Edits to an antibody Fv against a Bacteroidales DUF4406 domain-containing protein

The starting design is an antibody Fv that meets its target, a DUF4406 domain-containing protein from Bacteroidales, mainly through the third heavy-chain loop, CDR-H3. All structures are models, so every effect on binding is a prediction rather than a measurement. Numbering is sequential along each chain.

Target sequence: MRVYISGKITGLPFDEVENNFNAAQMRLEEEGFAVVNPLDNGMPPGGKWIEHMKADIKLLMECDTIYLLNNWKHSEGAIIERYLAISLGYDVIEQIK

Starting design: VH: QVQLVQSGAEVKKPGSSVKVSCKASGGIFRLAAISWVRQAPGQGLEWMGWIIVIYGTTNYAQKFQGRVIITADESSNTAYMELNSLKSEDTAVYYCAKMLIFSDYYYGKMYGGAMYIWGQGTMVTVSS VL: DIVLTQTPLSLPVSLGDQASISCRSSQSLLSSNGSNYLHWYLQKPGQSPKLLIYKASNRASGVPDRFSGSGSGTDFTLKISRVEAEDLGVYFCSQSSENGRITFGAGTKLELK

The predicted pose of the binder on its target:
Amino acid sequence: MRVYISGKITGLPFDEVENNFNAAQMRLEEEGFAVVNPLDNGMPPGGKWIEHMKADIKLLMECDTIYLLNNWKHSEGAIIERYLAISLGYDVIEQIK
Amino acid sequence: QVQLVQSGAEVKKPGSSVKVSCKASGGIFRLAAISWVRQAPGQGLEWMGWIIVIYGTTNYAQKFQGRVIITADESSNTAYMELNSLKSEDTAVYYCAKMLIFSDYYYGKMYGGAMYIWGQGTMVTVSS
Amino acid sequence: DIVLTQTPLSLPVSLGDQASISCRSSQSLLSSNGSNYLHWYLQKPGQSPKLLIYKASNRASGVPDRFSGSGSGTDFTLKISRVEAEDLGVYFCSQSSENGRITFGAGTKLELK
């Protein structure tokens, strides 16, 4: 299974963002999942939100499962990604609080 | 289960080259960053370089600049480390490792990473 | 360029002891984004290294909570609240600073008295 990690990036201290996504990646990989972490989306340094969002959607399209971080409801990007994933019939896993 | 499996032990003569392979399974190789670290017998860890597979972007330790070539082959999910002009001091166990990549998502700084999945190591012995 | 100095180089303990290992950096590892890019590894005899702590204080997946990391800038500490037999081996600190090459400390051997 290929799992896309979805959660809040904009509006958080970047240290917290790194911790949230990388902790999820390590745990999911330990459980045997192939993981796509959008923090490693291959975009050059900098750039507009829309360009990062487009790159992230391309990565999402390569997956069959979405993993929702606890803060997904407070992220415009994660809400879009979840809606797209559900519409495409992905499996949905929510982070345990 | 992400795993890194390395090629077998090698015995080399001074002045020759060695190419160690690192085959990844259980992950998405093209998105990986792979680091190479060596350890001489009874000694500490020495970082050699890394590659970000999707871009082919490399960073080498200054000590190895000009002697080390790190590559990746997406079709075989395999990273390679080639060390040229071998000396007896290059006798070591060579490890590959998958890194957590630390970068500033929006503001464009790239950091190195923490190595969280390690291969089993490849002993390279350089003797005359 | 960045030199990491570990102390002590050898740390004899009894099982159940608390252990503390220091890593001092020649330059600040505090990045402009607020992270300290200092990591800790354990290498048990005959094994590959294993990541314990990343970014000074974050435990890697599967690492017991008896391990904790602390510090900022140039001074960092790894603590083990109650040493178990499986914790014996060599501990390395490592840095991965901004645009920097990765370096390791010389190691601290945690061993039985």
């Amino acid at each position: 299974m290929r799992v896309y990690i979805s959660g809040k990036i904009t509006g958080l201290p970047f240290d917290e963002v790194e911790n949230n996504f990388n902790a999820a990646q390590m745990r999911l990989e330990e459980e045997g999942f192939a993981v796509v972490n959008p923090l490693d989306n291959g975009m050059p340094p900098g750039g507009k939100w829309i360009e990062h969002m487009k790159a992230d959607i391309k990565l999402l399209m390569e997956c069959d499962t979405i993993y929702l971080l606890n803060n997904w409801k407070h992220s415009e990007g994660a809400i879009i990604e979840r809606y797209l994933a559900i519409s495409l019939g992905y499996d949905v896993i929510e982070q345990i609080k | 289960q992400v795993q890194l499996v390395q090629s077998g032990a090698e015995v080399k003569k001074p002045g020759s080259s060695v190419k160690v392979s690192c085959k990844a399974s259980g992950g998405i190789f093209r998105l990986a960053a792979i680091s190479w670290v060596r350890q001489a017998p009874g000694q500490g860890l020495e970082w050699m370089g890394w590659i970000i597979v999707i871009y082919g972007t490399t960073n080498y330790a200054q000590k190895f600049q000009g002697r080390v070539i790190i590559t990746a082959d997406e079709s075989s999910n395999t990273a390679y480390m080639e060390l040229n002009s071998l000396k007896s001091e290059d006798t070591a166990v060579y490890y590959c490792a998958k890194m957590l990549i630390f970068s500033d998502y929006y503001y464009g700084k790239m950091y190195g990473g923490a190595m969280y999945i390690w291969g089993q190591g490849t002993m390279v012995t350089v003797s005359s | 360029d960045i030199v990491l100095t570990q102390t002590p180089l050898s740390l004899p303990v009894s099982l159940g002891d608390q252990a503390s290992i220091s890593c001092r950096s020649s330059q600040s590892l505090l990045s402009s984004n607020g992270s300290n890019y200092l990591h800790w590894y354990l290498q048990k005899p005959g094994q590959s290294p294993k990541l314990l702590i990343y970014k000074a204080s974050n435990r890697a997946s599967g690492v017991p909570d008896r391990f904790s990391g602390s510090g900022s800038g140039t001074d960092f500490t790894l603590k083990i609240s109650r040493v178990e037999a499986e914790d014996l081996g060599v501990y390395f600190c490592s840095q991965s600073s901004e645009n920097g090459r990765i370096t390791f400390g010389a190691g601290t051997k945690l061993e039985l008295k």

Heavy-chain Tyr105 and Tyr106 pack around target His52, while heavy-chain Leu100 and Tyr116 rest on the helix bearing target Met26. Salt bridges join heavy-chain Arg30 to target Glu62, heavy-chain Lys98 to target Glu29, and light-chain Lys55 to target Asp15 and Glu18. This design is the current lead until a candidate surpasses it.

After heavy-chain Tyr55Asn and Tyr106Pro, predicted affinity is greatly reduced. Tyr55 originally hydrogen-bonds to the backbone of target Gly42, and Tyr106 packs against target Trp49 and His52 and hydrogen-bonds to target Thr10. The candidate cannot be placed reliably. Proline removes an aromatic ring and constrains the loop, a plausible cost, but the edits cannot be separated.

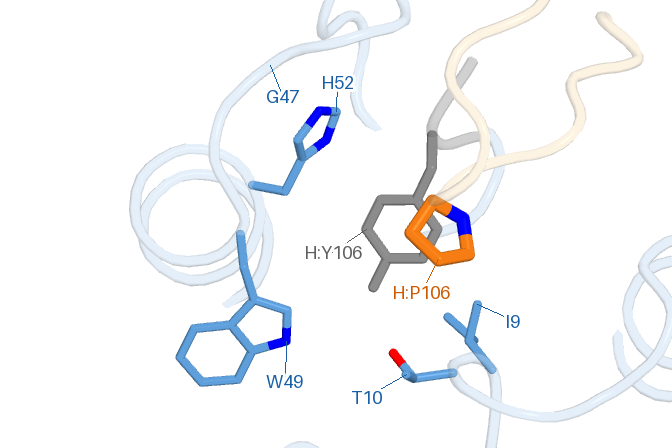
Heavy-chain Tyr106Pro is shown near target Thr10, Trp49 and His52, with the old side chain gray, the new one orange and target residues blue. These views use one predicted model apiece and draw its polar contacts as dashes; some don't hold up in repeat predictions, and the text doesn't count them.

With heavy-chain Tyr107Leu and Tyr116Ser in place, the binder is predicted to fall far short of the current lead. Tyr107 only grazes target Gly46, but Tyr116 packs on target Met26 and Glu29 and hydrogen-bonds to target Gln25 and Glu29. Serine is probably too short to do the same, although no dependable pose is available to check.

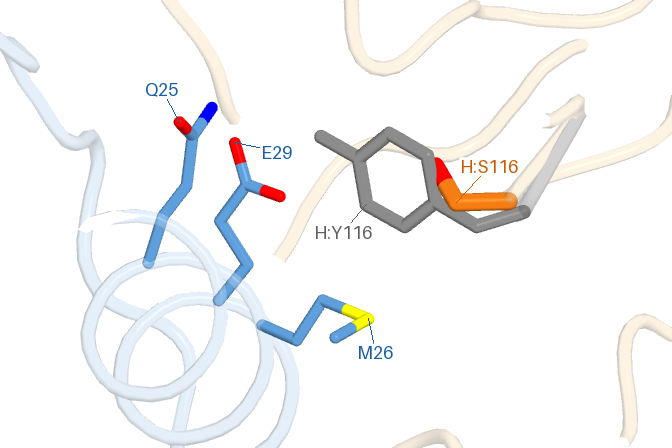
Heavy-chain Tyr116Ser is overlaid on the earlier pose, beside target Gln25, Met26 and Glu29.

The computed change in binding for heavy-chain Arg30Lys and Tyr105Phe is a decrease. Lysine keeps the charge that pairs with target Glu62 but has less reach. Phenylalanine lacks the hydroxyl of Tyr105, a residue that hydrogen-bonds to target Asn41 and Asp56. Either could matter, and the new pose is uncertain.

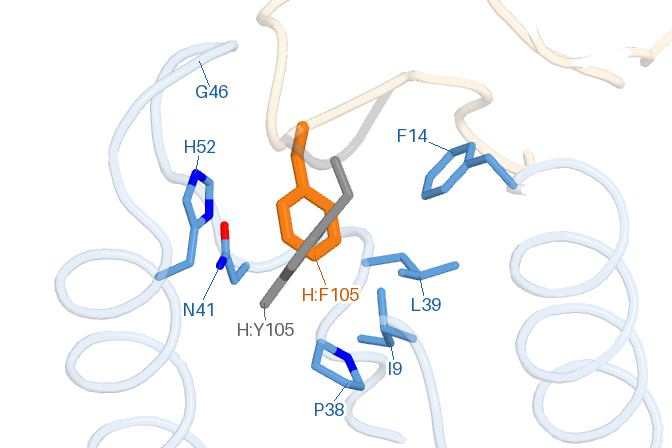
Heavy-chain Tyr105Phe is shown among target Ile9, Phe14, Leu39, Asn41 and His52.

The heavy-chain Ser103Arg and light-chain Tyr37Lys variant is predicted to bind better and becomes the current lead. Arg103 keeps the backbone hydrogen bond to target Glu18, adding a salt bridge to target Asp40 and a hydrogen bond to the backbone of target Leu39. Lys37 gives up the tyrosine's hydrogen bond to target Glu18 and finds no stable partner. Added positive charge plausibly suits this acidic surface, though neither edit is tested alone.

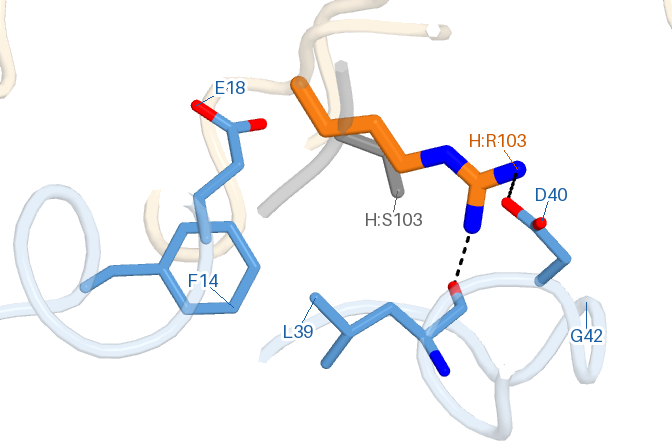
Heavy-chain Ser103Arg is shown with target Glu18, Leu39 and Asp40.

For heavy-chain Gly27Glu and Tyr105Phe, the modeled verdict is an improved binder, and both edits carry forward. Position 27 only brushes target Ala34 either way. Tyr105, which by now packs on target Phe14 and His52 and hydrogen-bonds to the latter, gives way to a ring that hardly meets the target. Elsewhere, heavy-chain Ile54, Tyr55 and Ile101 gain packing on target Gly42, Met43 and Asp40, respectively. The benefit may be indirect, and the different outcome for Tyr105Phe suggests that its context matters.

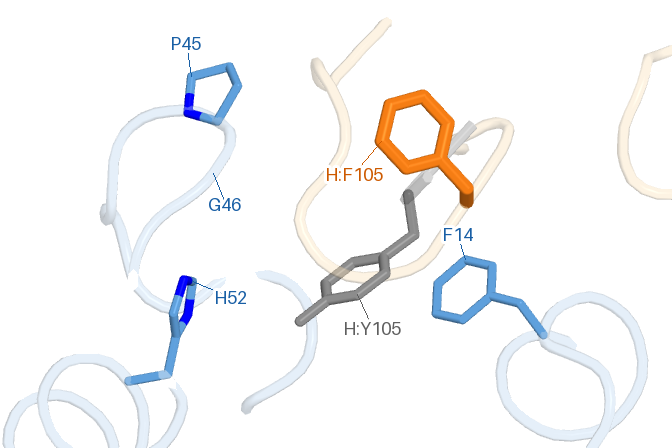
Heavy-chain Tyr105Phe is shown near target Phe14, Pro45 and His52.

After heavy-chain Ile28Tyr and Gly108Leu, predicted affinity is reduced. Tyr28 retains packing on target Arg2 and Val36, reaches target Leu59 and hydrogen-bonds to target Glu62, while Leu108 packs on target Pro44 and Pro45. However, heavy-chain Arg30 loses its salt bridge to target Glu62, and heavy-chain Leu31 leaves target Val36. The added bulk may displace useful neighbors.

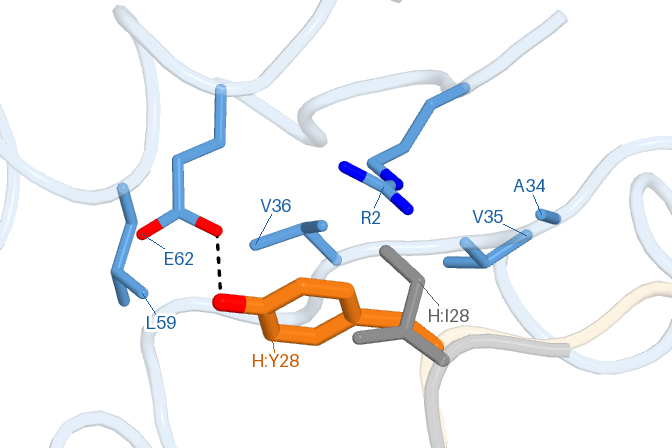
Heavy-chain Ile28Tyr is shown with target Arg2, Val36, Leu59 and Glu62.

With heavy-chain Glu27Gly and Tyr55Thr in place, the binder is predicted to outbind the current lead and replaces it. The restored glycine remains marginal, so the glutamate appears dispensable. Thr55 still packs on target Gly42 but gives up the tyrosine's packing and backbone hydrogen bond at target Met43. Heavy-chain Met110 gains packing on target Gly42, and heavy-chain Tyr106 on target His52. A smaller residue at 55 may let CDR-H3 settle closer.

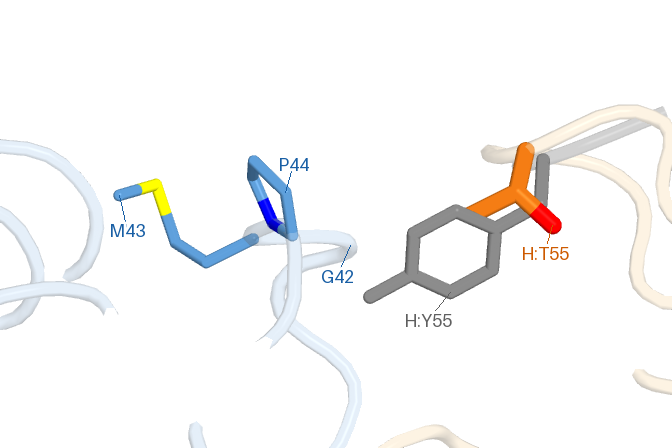
Heavy-chain Tyr55Thr is shown beside target Gly42, Met43 and Pro44.

The computed change in binding for heavy-chain Leu31Arg and light-chain Ser61Pro is a decrease. Arg31 trades the leucine's hydrophobic contact with target Val36 for packing on target Leu59, without forming a salt bridge. Pro61 stays on target Met26 but cannot make the serine's hydrogen bond to target Glu30. Light-chain Asn58 also loses its hydrogen bond to target Asn19, so both chains may contribute to the decline.

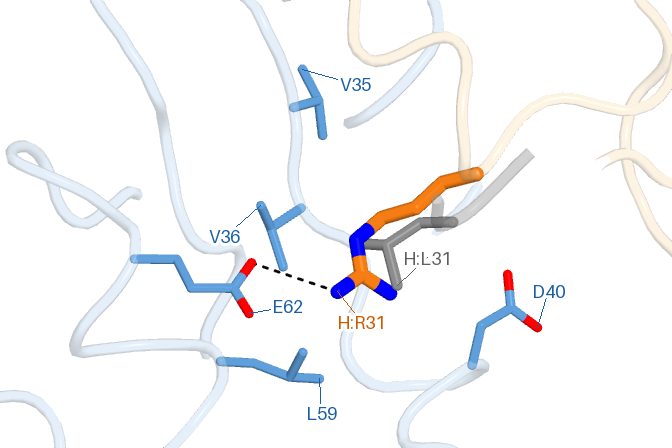
Heavy-chain Leu31Arg is shown near target Val36, Leu59 and Glu62.

The heavy-chain Leu100Phe and Phe102His variant is predicted to bind much worse and is dropped. Phe100 packs on target Asn22 and Met26 as leucine does, and His102 keeps its packing on target Glu18 while adding a hydrogen bond. These local contacts do not explain the result. A likelier cause is that heavy-chain Tyr106 leaves target Ile9, Phe14 and Leu39, a hydrophobic patch it covers in the current lead.

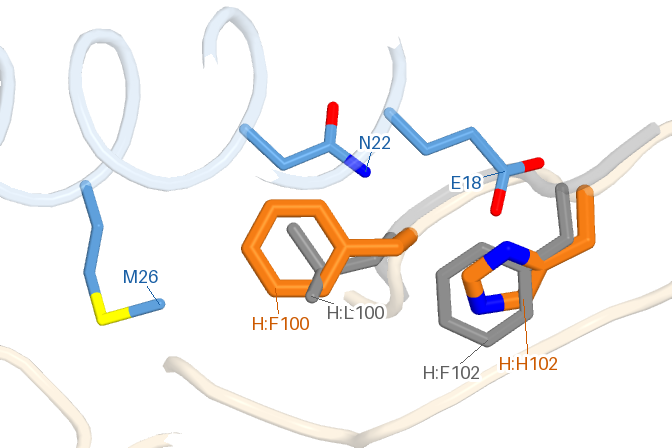
Heavy-chain Leu100Phe and Phe102His are shown with target Glu18, Asn22 and Met26.

For heavy-chain Tyr107Leu and Gly108Ser, the modeled verdict is a severely impaired binder. In the current lead, Tyr107 packs on target Gly46 and His52 and forms a backbone-to-backbone hydrogen bond with that glycine. Leu107 holds no lasting contact, and Ser108, like glycine, only skims target Pro45. Heavy-chain Tyr106 again loses target Ile9 and Leu39, suggesting that the loop shifts.

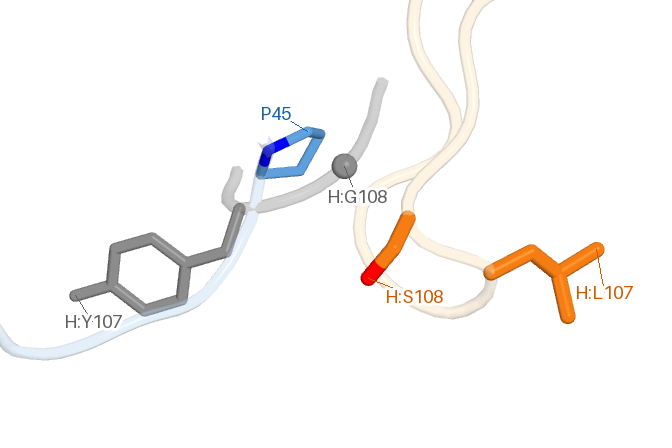
Heavy-chain Tyr107Leu and Gly108Ser are shown near target Pro45, with the old binder overlaid on the new pose.

After heavy-chain Phe105Tyr and light-chain Lys37Tyr, predicted affinity is sharply reduced. Both restored tyrosines engage more than the residues they replace. Tyr105 packs on target Ile9, Pro38, Leu39 and His52 and hydrogen-bonds to target Asp56, while Tyr37 regains its hydrogen bond to target Glu18. Meanwhile, heavy-chain Tyr106 moves from target Ile9 toward target Thr10 and Trp49, and heavy-chain Arg103 leaves target Phe14. Tyr105 and Tyr106 may compete for one patch, though the lost lysine charge could also matter.

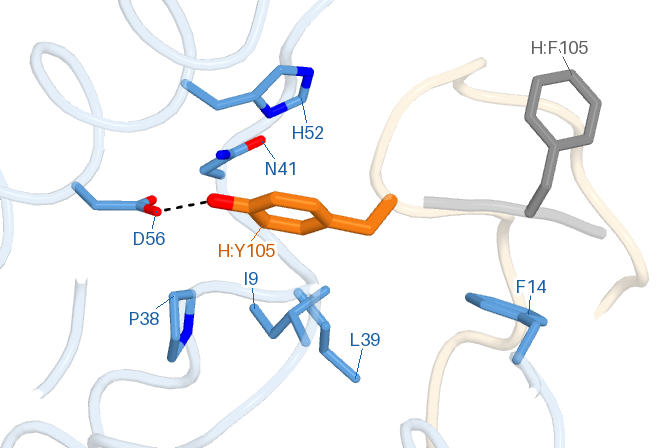
Heavy-chain Phe105Tyr is shown among target Ile9, Leu39, His52 and Asp56, with the old binder overlaid on the new pose.

With heavy-chain Gly108Arg and light-chain Ala60Met in place, the binder is expected to underperform the current lead by a wide margin. Both edits turn glancing contacts into packing, Arg108 on target Pro45 and Met60 on target Met26. Yet heavy-chain Tyr106 loses target Ile9 and Leu39, and heavy-chain Ile101 loses target Asp40. Glycine may permit a loop shape that other residues disfavor.

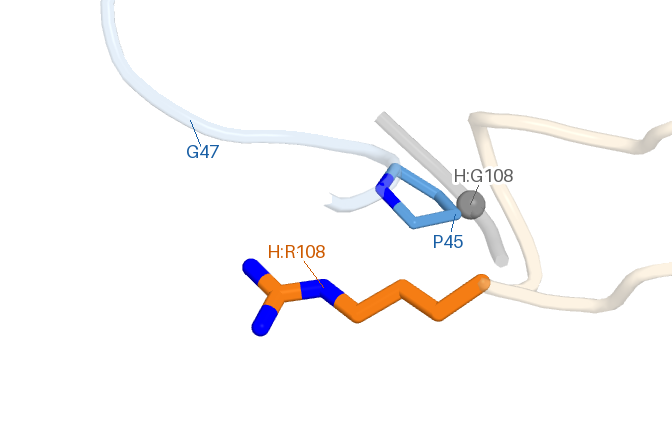
Heavy-chain Gly108Arg is shown beside target Pro45 and Gly47.

The computed change in binding for heavy-chain Gly108Gln and light-chain Asn33Asp is a decrease. Asp33 replaces a neutral, lightly engaged residue and puts negative charge near target Asp15 and Glu18, where repulsion is likely. Gln108 adds little at target Pro45 and Gly46, and heavy-chain Tyr106 again leaves its hydrophobic patch.

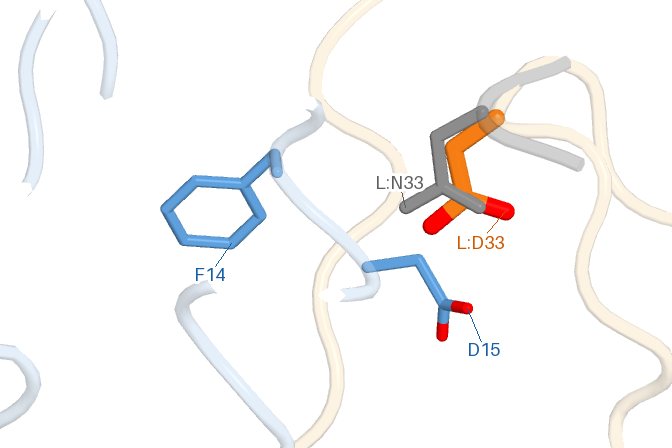
Light-chain Asn33Asp is shown near target Phe14 and Asp15.

The heavy-chain Asp104Thr and light-chain Ser61Tyr variant is predicted to bind worse and is set aside. Position 104 remains peripheral to target Phe14. Tyr61 spreads across target Met26, Arg27 and Glu30 but, like proline, loses the serine's hydrogen bond to that glutamate. Heavy-chain Met110 also leaves target Asp40 and Gly42, and the wider packing apparently fails to compensate.

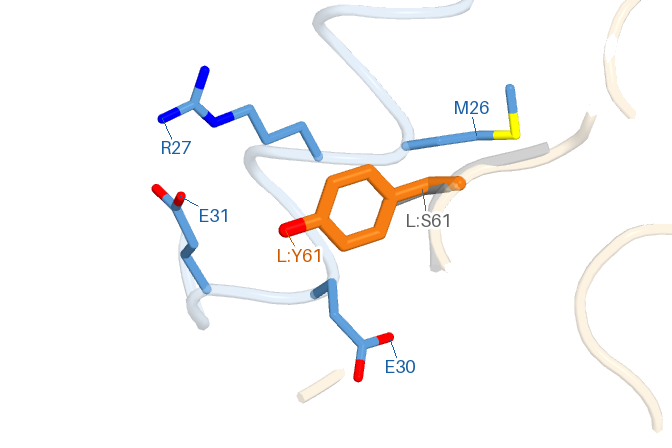
Light-chain Ser61Tyr is shown with target Met26, Arg27 and Glu30.

For heavy-chain Asp104Val and Tyr116Glu, the modeled verdict is a greatly impaired binder. No reliable pose emerges. Asp104 has little direct contact to lose, though it may help shape the loop. Glu116 removes the ring that covers target Met26 and would put an acid beside target Glu29, plausibly costing packing and adding repulsion.

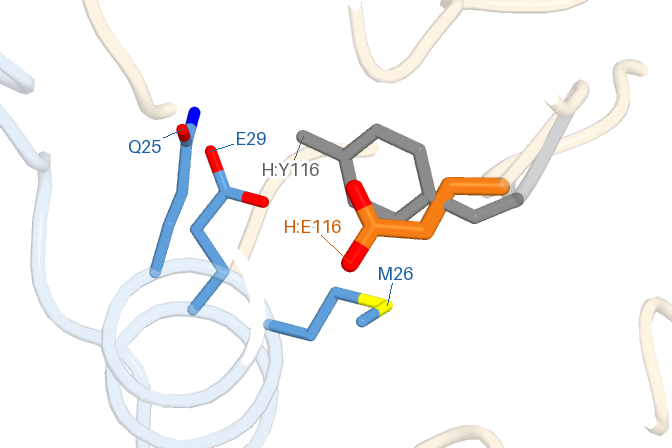
Heavy-chain Tyr116Glu is overlaid on the earlier pose, beside target Gln25, Met26 and Glu29.

The best design overall carries heavy-chain Tyr55Thr, Ser103Arg and Tyr105Phe with light-chain Tyr37Lys. It is predicted to bind far better than the start, and its interface is modeled with confidence.

Final design: VH: QVQLVQSGAEVKKPGSSVKVSCKASGGIFRLAAISWVRQAPGQGLEWMGWIIVITGTTNYAQKFQGRVIITADESSNTAYMELNSLKSEDTAVYYCAKMLIFRDFYYGKMYGGAMYIWGQGTMVTVSS VL: DIVLTQTPLSLPVSLGDQASISCRSSQSLLSSNGSNKLHWYLQKPGQSPKLLIYKASNRASGVPDRFSGSGSGTDFTLKISRVEAEDLGVYFCSQSSENGRITFGAGTKLELK

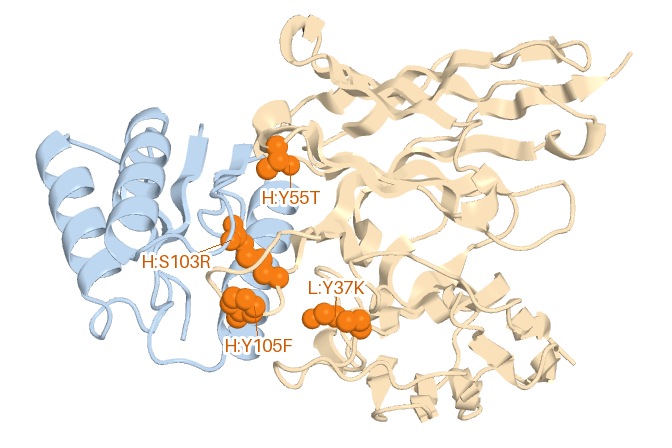
The whole final complex is shown with the target pale blue, the binder pale orange and the side chains that differ from the start as orange spheres.

Against this target, the predictions favor an aromatic CDR-H3 tip, with heavy-chain Tyr106 on target Ile9, Phe14, Leu39 and His52, and heavy-chain Tyr107 on target Gly46 and His52. That arrangement goes with phenylalanine at heavy-chain 105, glycine at 108, compact threonine at 55 and a long arginine at 103, which in the final model hydrogen-bonds to target Glu18, Leu39 and Asn41. Heavy-chain Leu100 and Tyr116 supply packing at target Met26, and aliphatic heavy-chain Ile28 and Leu31 suit target Val36. The acidic surface favors basic partners at heavy-chain 30 and 98 and light-chain 55, with a small hydrogen-bond donor at light-chain 61 for target Glu30.

Because all edits come in pairs, these preferences are inferences. The predictions argue against acids near target Asp15, Glu18 or Glu29, against removing the tyrosines at heavy-chain 106, 107 or 116, and against gaining local contacts at the price of pulling heavy-chain Tyr106 off its hydrophobic patch.